A binder for this site had to cover helices where long, positively charged arginine and lysine side chains lie among alanines and leucines. Burying such charges is costly unless they find polar partners, while the nonpolar surface between them calls for a close fit. The target was the bacterial small ribosomal subunit protein bS20. All structures and binding outcomes here were computed, not measured.

Target sequence: MANHKQAEKRNRQRIKRRSRNLRHLSTMRTYMKRVRRALAARQLDEAKEALPQAITAIGKAASKGVVHRNTAARYISRLTLAVNGASAD

Starting antibody Fv: VH: QVQLVQSGAEVKKPGSSVKVSCKASGGSFKDYDYHWVRQAPGQGLEWMGEIDVMFREADYNQRFKGRVTITADESTSTAYMELSSLRSEDTAVYYCARGTSPRGPGILGIWGQGTLVTVSS VL: DIVMTQTPLSLSVTPGQPASISCRSSQSLVSSIGITALHWYLQKPGQSPQLLIYDISNRASGVPDRFSGSGSGTDFTLKISRVEAEDVGVYYCMQVQLSTFTFGQGTKLEIK

Here is the predicted structure of the unmutated complex.
Amino acid sequence: MANHKQAEKRNRQRIKRRSRNLRHLSTMRTYMKRVRRALAARQLDEAKEALPQAITAIGKAASKGVVHRNTAARYISRLTLAVNGASAD
Amino acid sequence: QVQLVQSGAEVKKPGSSVKVSCKASGGSFKDYDYHWVRQAPGQGLEWMGEIDVMFREADYNQRFKGRVTITADESTSTAYMELSSLRSEDTAVYYCARGTSPRGPGILGIWGQGTLVTVSS
Amino acid sequence: DIVMTQTPLSLSVTPGQPASISCRSSQSLVSSIGITALHWYLQKPGQSPQLLIYDISNRASGVPDRFSGSGSGTDFTLKISRVEAEDVGVYYCMQVQLSTFTFGQGTKLEIK
């Protein structure tokens, strides 16, 4: 059945996309958490190192449609302000 | 001025769950981390975990991993802590706390009044 | 994990006299930029904890200047230059590392 073969192909693509999206979310959350934890521990060098990695991971999650672009912009702004505020002090 | 108002005291049986609420006033709820700290009768303070409301990400003390769930509801400005599989040694006052600054996490500057949870058989 | 050890666990102080509370960590708390996430809390009888000192030596808003904090590395001290009756309670140090928040056991301060 041609429809059966097409349905199986669409299902494989759906599973592949879901797995990819979960990886992007996990990577984004890992780097965001590194920034937050570093700030709480006053490890400012670690926070400054992690911030560009977090920005990259958030941007990638947004470009893949895993995170809405407005949410990504808010996350980047909050993390950037937090790291910059700690540096000023 | 920010205030944290917690739900009332609870009496629970072993093996059950409890969910304590912490309502924040004064705005900017999603800009802060909310922490949970407990104190057993006559004992010191023990950090249980926290949630970053904006990112919806919680971190837990590994001692409680698997039994504690920390959540937040932005629409009601309320943080929650749920502790499952209760034991008598979970009898304690449970405090919520918030940081003093959005850019200075980990400083517990604002504390709720505490919620006594008694677990008895 | 880091263990925070407070000494003494209890002290009794005549009003007007100084008090000193020590907090020792099992590992150095020095950050790469010289700022240390070590904080002091006071729990007065029947009350919630309240922040006294953050980042070793900064007084929280409304905390009298008779309270001071100092230290580095593994050894930290809270000092009260002249103890007053309202200073009664349990004092806790707390450290923050990348994944853990740890309180000391507490130091009970009493008036006598």
């Amino acid at each position: 059945m041609a429809n059966h073969k097409q349905a199986e192909k669409r299902n494989r693509q759906r599973i592949k996309r879901r797995s990819r999206n979960l990886r992007h979310l996990s990577t984004m959350r890992t780097y965001m958490k590194r920034v937050r934890r570093a700030l709480a521990a006053r490890q400012l060098d670690e926070a400054k190192e992690a911030l560009p990695q977090a920005i990259t991971a958030i941007g990638k999650a947004a470009s893949k449609g895993v995170v809405h672009r407005n949410t990504a912009a808010r996350y980047i702004s909050r993390l950037t302000l937090a790291v910059n505020g700690a540096s000023a002090d | 001025q920010v205030q944290l108002v917690q739900s009332g005291a609870e009496v629970k049986k072993p093996g059950s769950s409890v969910k304590v609420s912490c309502k924040a006033s004064g705005g900017s709820f999603k800009d802060y981390d909310y922490h949970w700290v407990r104190q057993a009768p006559g004992q010191g303070l023990e950090w249980m975990g926290e949630i970053d409301v904006m990112f919806r990400e919680a971190d837990y003390n590994q001692r409680f991993k698997g039994r504690v769930t920390i959540t937040a509801d932005e629409s009601t400005s309320t943080a929650y802590m749920e502790l499952s599989s209760l034991r008598s040694e979970d009898t304690a006052v449970y405090y919520c706390a918030r940081g003093t600054s959005p850019r200075g996490p980990g400083i517990l500057g604002i504390w709720g009044q505490g919620t006594l949870v008694t677990v008895s058989s | 994990d880091i263990v925070m050890t407070q000494t003494p666990l209890s002290l009794s102080v005549t009003p007007g006299q100084p008090a000193s509370i020590s907090c020792r960590s099992s590992q150095s708390l020095v950050s790469s930029i010289g700022i240390t996430a070590l904080h002091w809390y006071l729990q007065k009888p029947g009350q919630s904890p309240q922040l006294l000192i953050y980042d070793i030596s900064n007084r929280a808003s409304g905390v009298p200047d008779r309270f001071s904090g100092s230290g580095s590395g593994t050894d930290f001290t809270l000092k009260i230059s002249r103890v007053e009756a309202e200073d009664v309670g349990v004092y806790y140090c707390m450290q923050v590392q990348l994944s853990t928040f740890t309180f000391g056991q507490g130091t009970k301060l009493e008036i006598k």

Binder residues are marked HC (heavy chain) or LC (light chain), and unmarked residues belong to the target. Numbering is sequential along each chain. Each design was made from the parent, meaning the best design up to that point.

## Design 1: LC D55E

LC D55E lengthened a CDR-L2 aspartate that formed a salt bridge with target R42. Benchmarked against the parent, the variant ranked far lower for predicted binding and was dropped. It could not be placed reliably on the target, so no contacts explained the loss. Since the charge was unchanged, the extra methylene may have fitted poorly in this particular parent.

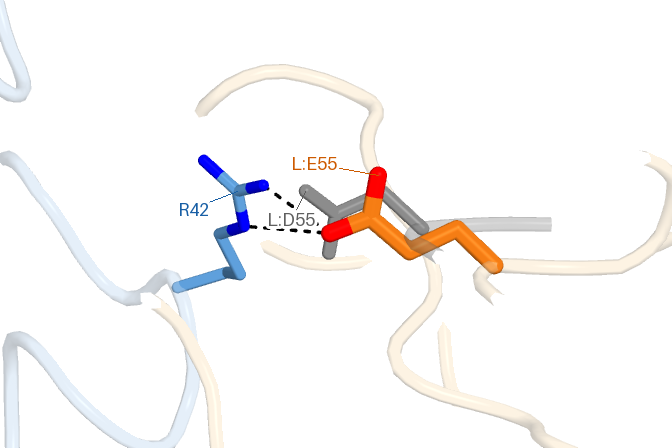
LC D55E is shown with the old side chain in gray, the new one in orange and target R42 in blue. Throughout, dashed lines are the polar contacts of just the one model drawn; the discussion ignores those that don't recur across predictions.

## Design 2: LC A37E

LC A37E replaced a CDR-L1 alanine that rested against A41 and R42. Modelled binding was much weaker than the parent's, and alanine stayed. No dependable pose emerged. A site that suited a methyl group probably lacked room for glutamate, even with an arginine nearby.

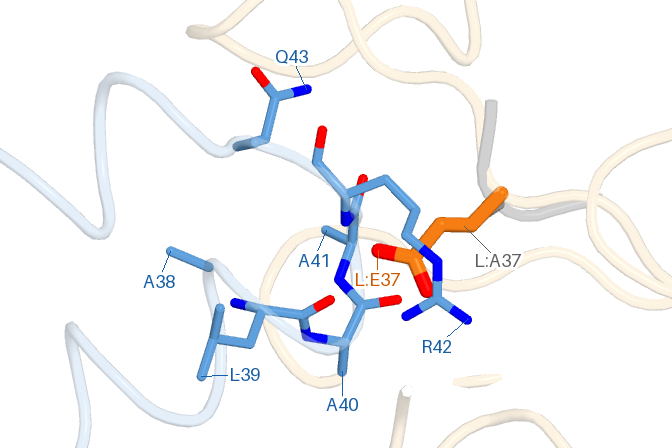
LC A37E is laid onto the parent's pose beside target residues A38 to Q43.

## Design 3: HC P105Q and I107Q

Two CDR-H3 residues became glutamine. HC P105 had lain against L39 and A40 and made a backbone hydrogen bond to R42, while HC I107 had touched R42. The prediction was a far worse binder, and neither replacement was kept. The binding geometry became uncertain. Lost nonpolar packing or a looser loop could have been responsible, but the two effects could not be separated.

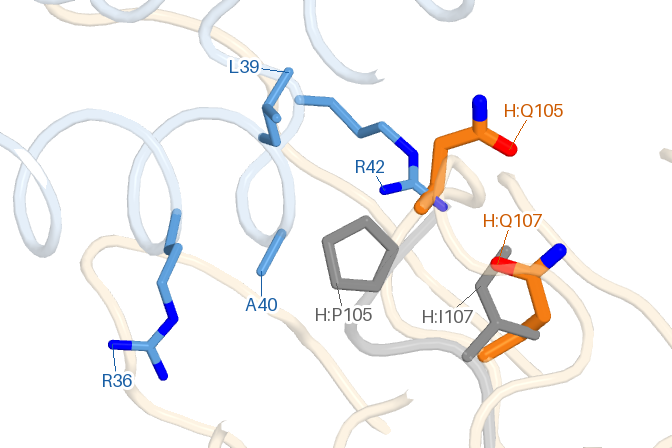
HC P105Q and I107Q are laid onto the parent's pose near target R36, L39, A40 and R42.

## Design 4: LC Q97S

LC Q97S shortened a CDR-L3 residue that only grazed A41. Against the parent, this design ranked higher for predicted binding and was carried forward. Serine itself just brushed R37 and A41, but LC S99 gained a backbone hydrogen bond to R37. Packing of LC S32 against D45 and LC L98 against R37 was lost. The smaller residue may have let the loop backbone settle more favorably.

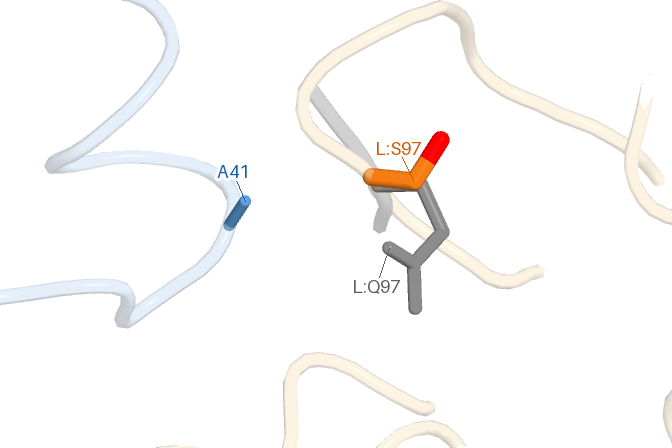
LC Q97S is shown beside target A41.

## Design 5: LC L98I

LC L98I changed a CDR-L3 leucine that contacted A38, Q43 and E46 and made a backbone hydrogen bond to R37. Computed binding was weaker than the parent's, so leucine remained. Isoleucine kept the other contacts but lost A38, and some HC contacts also went, including the HC A58 backbone bond to K33. Branching nearer the backbone probably matched this surface less well.

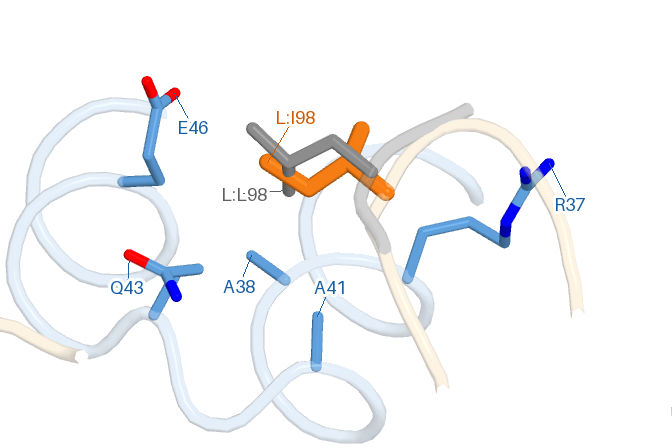
LC L98I is shown with target R37, A38, A41, Q43 and E46.

## Design 6: LC V96M

LC V96M replaced the CDR-L3 valine seated on A40 and A41. The design was predicted to be a much worse binder and was set aside. Methionine held only A40, and LC S31 lost its packing with R42, although LC D55 and LC L98 gained packing. Alanines leave a helix surface shallow, which likely suited a compact side chain better than a long one.

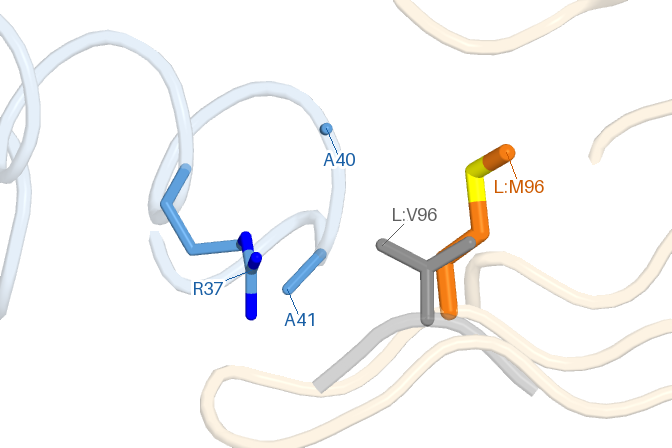
LC V96M is shown against target R37, A40 and A41.

## Design 7: LC S97D

LC S97D put a negative charge where serine lightly touched R37 and A41. It ranked about level with the parent for predicted binding, and serine was retained. Aspartate remained just as peripheral and formed no salt bridge, while the HC A58 bond to K33 disappeared. Short length seemed to matter more here than charge.

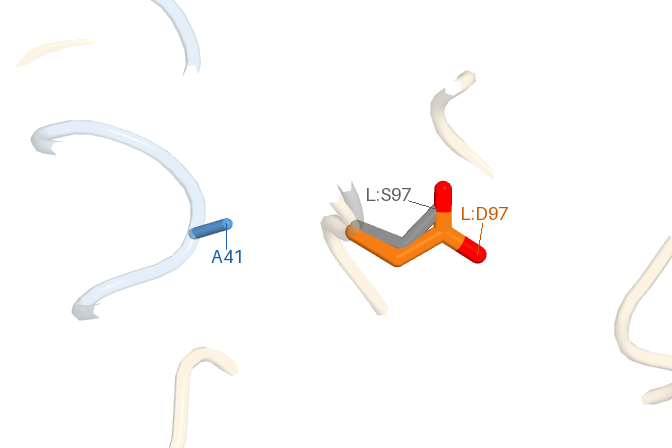
LC S97D is shown next to target A41.

## Design 8: HC G104R

HC G104R added a side chain to a CDR-H3 glycine that scarcely reached R42. Modelled binding was stronger, and this design became the parent. The arginine also hardly touched R42, but its neighbors engaged: HC P102 gained a backbone hydrogen bond to R36, HC R103 met A82, and HC P105 met R36. Salt bridges from HC E50 to R36 and HC E57 to R29 were lost. Replacing flexible glycine may have favored a better-fitting loop shape.

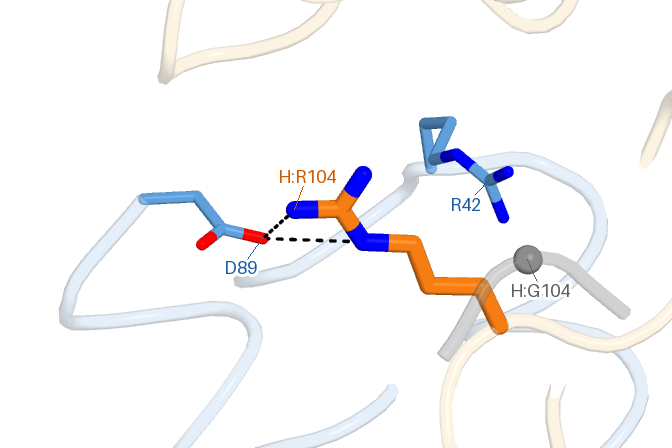
HC G104R is shown with target R42 and D89.

## Design 9: HC R103D

HC R103D reversed the charge of the CDR-H3 residue lying against A82. The change was predicted to be neutral and was not adopted. Aspartate still touched A82, and LC D55 added packing with R42. The contact with alanine apparently did not depend on charge.

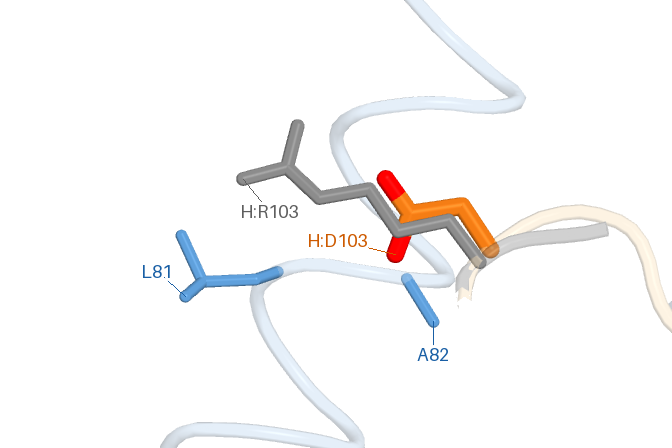
HC R103D is shown beside target L81 and A82.

## Design 10: HC K30D and P102Y

HC K30D replaced a CDR-H1 lysine near the like-charged R74, and HC P102Y replaced the CDR-H3 proline with a backbone bond to R36. Compared with the parent, the pair ranked about equally for predicted binding and was left behind. HC D30 made no steady contact. HC Y102 kept the R36 bond, lay against R36, R78 and A82, and hydrogen-bonded to the R78 backbone, while HC F55 lost R78. Gains and losses may have cancelled.

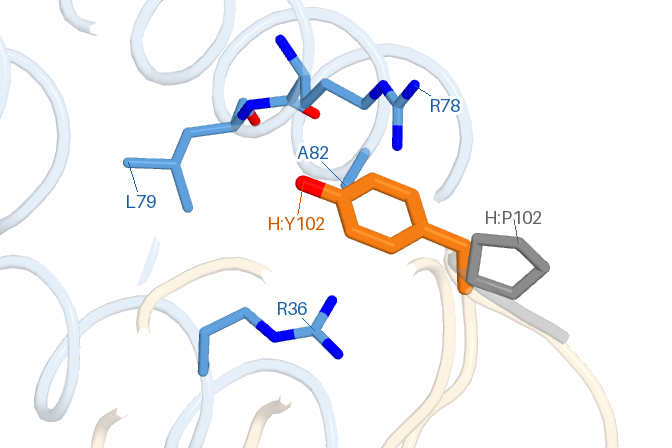
HC P102Y is shown among target R36, R78, L79 and A82.

## Design 11: HC P105Y

HC P105Y placed an aromatic ring where proline contacted R36, L39 and A40. Computed binding was on par with that of the parent, which stayed unchanged. Tyrosine covered the same residues and added a backbone bond to R42. Target R36 exchanged its salt bridge with HC D52 for bridges with HC E50 and HC E57. Proline therefore seemed dispensable when its packing was preserved.

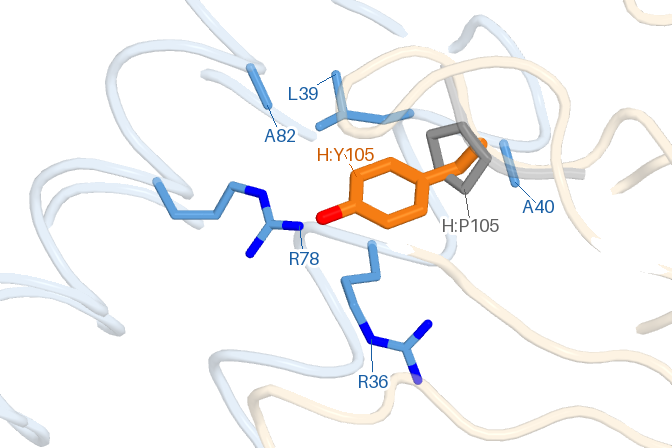
HC P105Y is shown with target R36, L39, A40, R78 and A82.

## Design 12: LC I33R

LC I33R replaced a CDR-L1 isoleucine that leaned on L44. The prediction was for little change in binding, and isoleucine stayed. Arginine gave up L44 for a hydrogen bond to the S87 backbone, while LC V30 reached Q43 and HC P102 lost its R36 bond. This looked like an even trade.

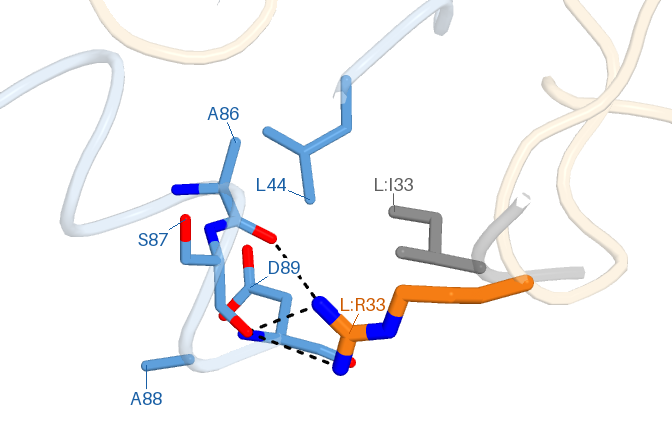
LC I33R is shown near target L44 and A86 to D89.

## Design 13: HC D59M and LC V96M

HC D59M removed a CDR-H2 aspartate that touched K33 and formed a salt bridge with R37, while LC V96M replaced the valine on A40 and A41. This design ranked below the parent for predicted binding and was dropped. HC M59 lay along K33, R36 and R37 without pairing a charge, and LC M96 only skimmed the alanines. LC V96M had already been unfavorable alone, so the effect of losing the salt bridge remained unclear.

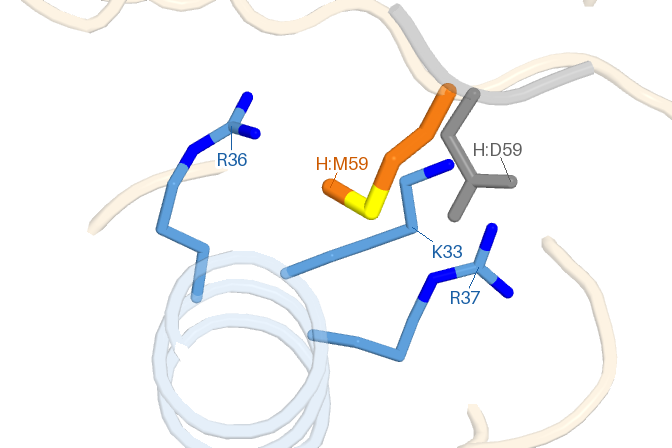
HC D59M is shown beside target K33, R36 and R37.

## Design 14: HC D33Y and P105W

HC D33Y enlarged a CDR-H1 residue at the fringe of R36, and HC P105W enlarged the proline on R36, L39 and A40. Modelled binding was weaker than the parent's, and neither was kept. Tyrosine touched and hydrogen-bonded to R36, while tryptophan retained proline's contacts and added A82 and a backbone bond to R42. However, HC D31 ceded its R78 salt bridge to HC D52, and HC P102 lost its R36 bond. Crowding, or removing an acid near R36, may have outweighed the added contact.

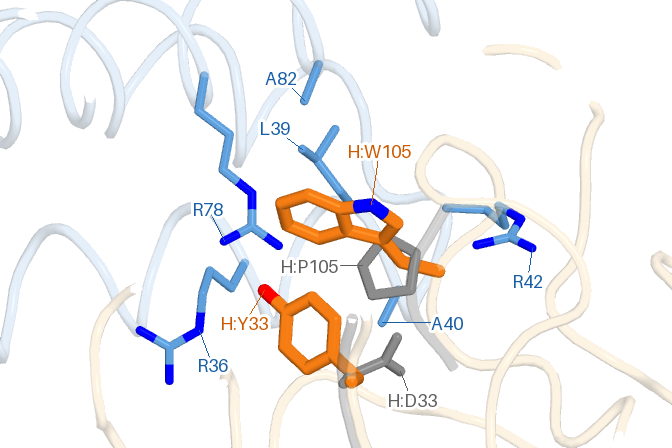
HC P105W and D33Y are shown with target R36, L39, A40, R42, R78 and A82.

## Design 15: LC I35N

LC I35N put a polar amide in place of a CDR-L1 isoleucine touching R42. The replacement was expected to be neutral for binding and was not carried forward. Asparagine still met R42, as did new contacts from HC P105, HC I107 and LC D55. A hydrophobic side chain appeared unnecessary here.

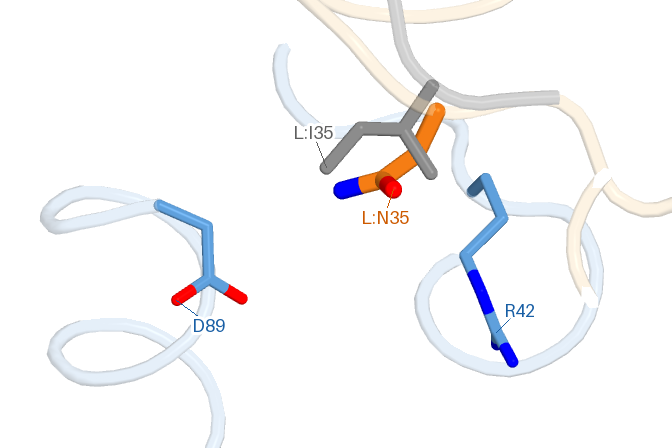
LC I35N is shown near target R42 and D89.

## Design 16: LC D55E

LC D55E again lengthened the acid paired with R42, now in a parent carrying LC Q97S and HC G104R. Benchmarked against that parent, it ranked about equally for predicted binding, and aspartate remained. Glutamate kept the salt bridge and also lay against R42. The contrast with design 1 suggested that the altered loops made the extra length tolerable.

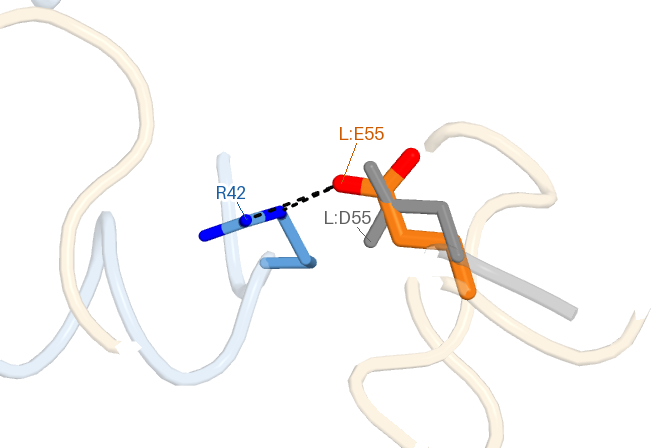
LC D55E is shown beside target R42.

## Design 17: HC E57I and LC V96I

HC E57I replaced a CDR-H2 glutamate lying against R29 and K33, and LC V96I slightly enlarged the valine on A40 and A41. Computed binding was stronger than the parent's, and both replacements were kept. HC I57 retained those contacts and added M32, LC I96 held both alanines, and HC M54 lost R74 and Y75. Isoleucine plausibly suited M32 and the nonpolar stems of R29 and K33, but neither replacement was tested alone.

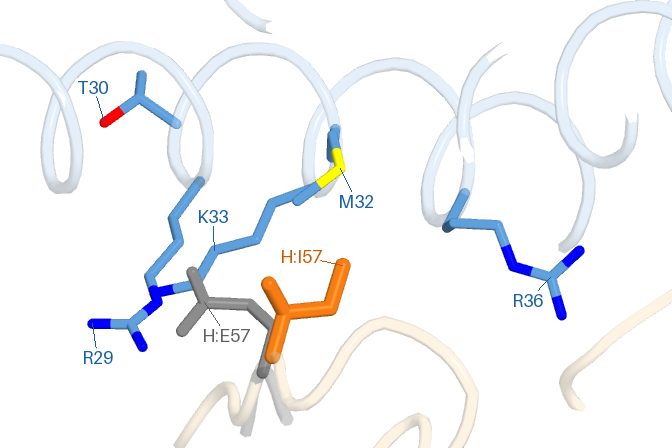
HC E57I is shown with target R29, T30, M32, K33 and R36.

## What the predictions favored

Design 17 was the best overall, carrying HC E57I, HC G104R, LC V96I and LC Q97S. Its predicted binding ranked far above the start, and its interface was modelled with confidence.

Final sequence: VH: QVQLVQSGAEVKKPGSSVKVSCKASGGSFKDYDYHWVRQAPGQGLEWMGEIDVMFRIADYNQRFKGRVTITADESTSTAYMELSSLRSEDTAVYYCARGTSPRRPGILGIWGQGTLVTVSS VL: DIVMTQTPLSLSVTPGQPASISCRSSQSLVSSIGITALHWYLQKPGQSPQLLIYDISNRASGVPDRFSGSGSGTDFTLKISRVEAEDVGVYYCMQISLSTFTFGQGTKLEIK

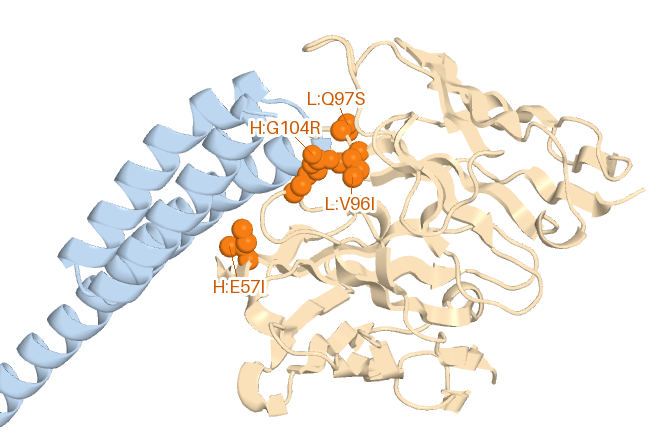
The final complex is shown with the target in pale blue, the binder in pale orange and side chains differing from the start as orange spheres.

The favored interface paired target arginines with acids: HC D31 with R78, HC D52 with R36, HC E50 and HC D59 with R37, and LC D55 with R42. Beside them, HC F55 and HC I57 supplied nonpolar packing around M32. Most of these positions were never varied alone, so their roles rested on the modelled structure.

Around A38 to R42, the predictions favored close fit: a small residue at LC 37, a compact branched one at LC 96, and leucine at LC 98. Proline or tyrosine served at HC 105. A short side chain at LC 97 and arginine instead of glycine at HC 104 were also favored, probably through loop shape, while LC 33, LC 35 and HC 103 tolerated quite different chemistry.

The predictions argued against glutamate at LC 37, methionine at LC 96, isoleucine at LC 98, glutamines at both HC 105 and HC 107, and HC Y33 combined with HC W105. Aspartate was the safer acid at LC 55. Despite the target's positive charge, no design that added an acid improved predicted binding.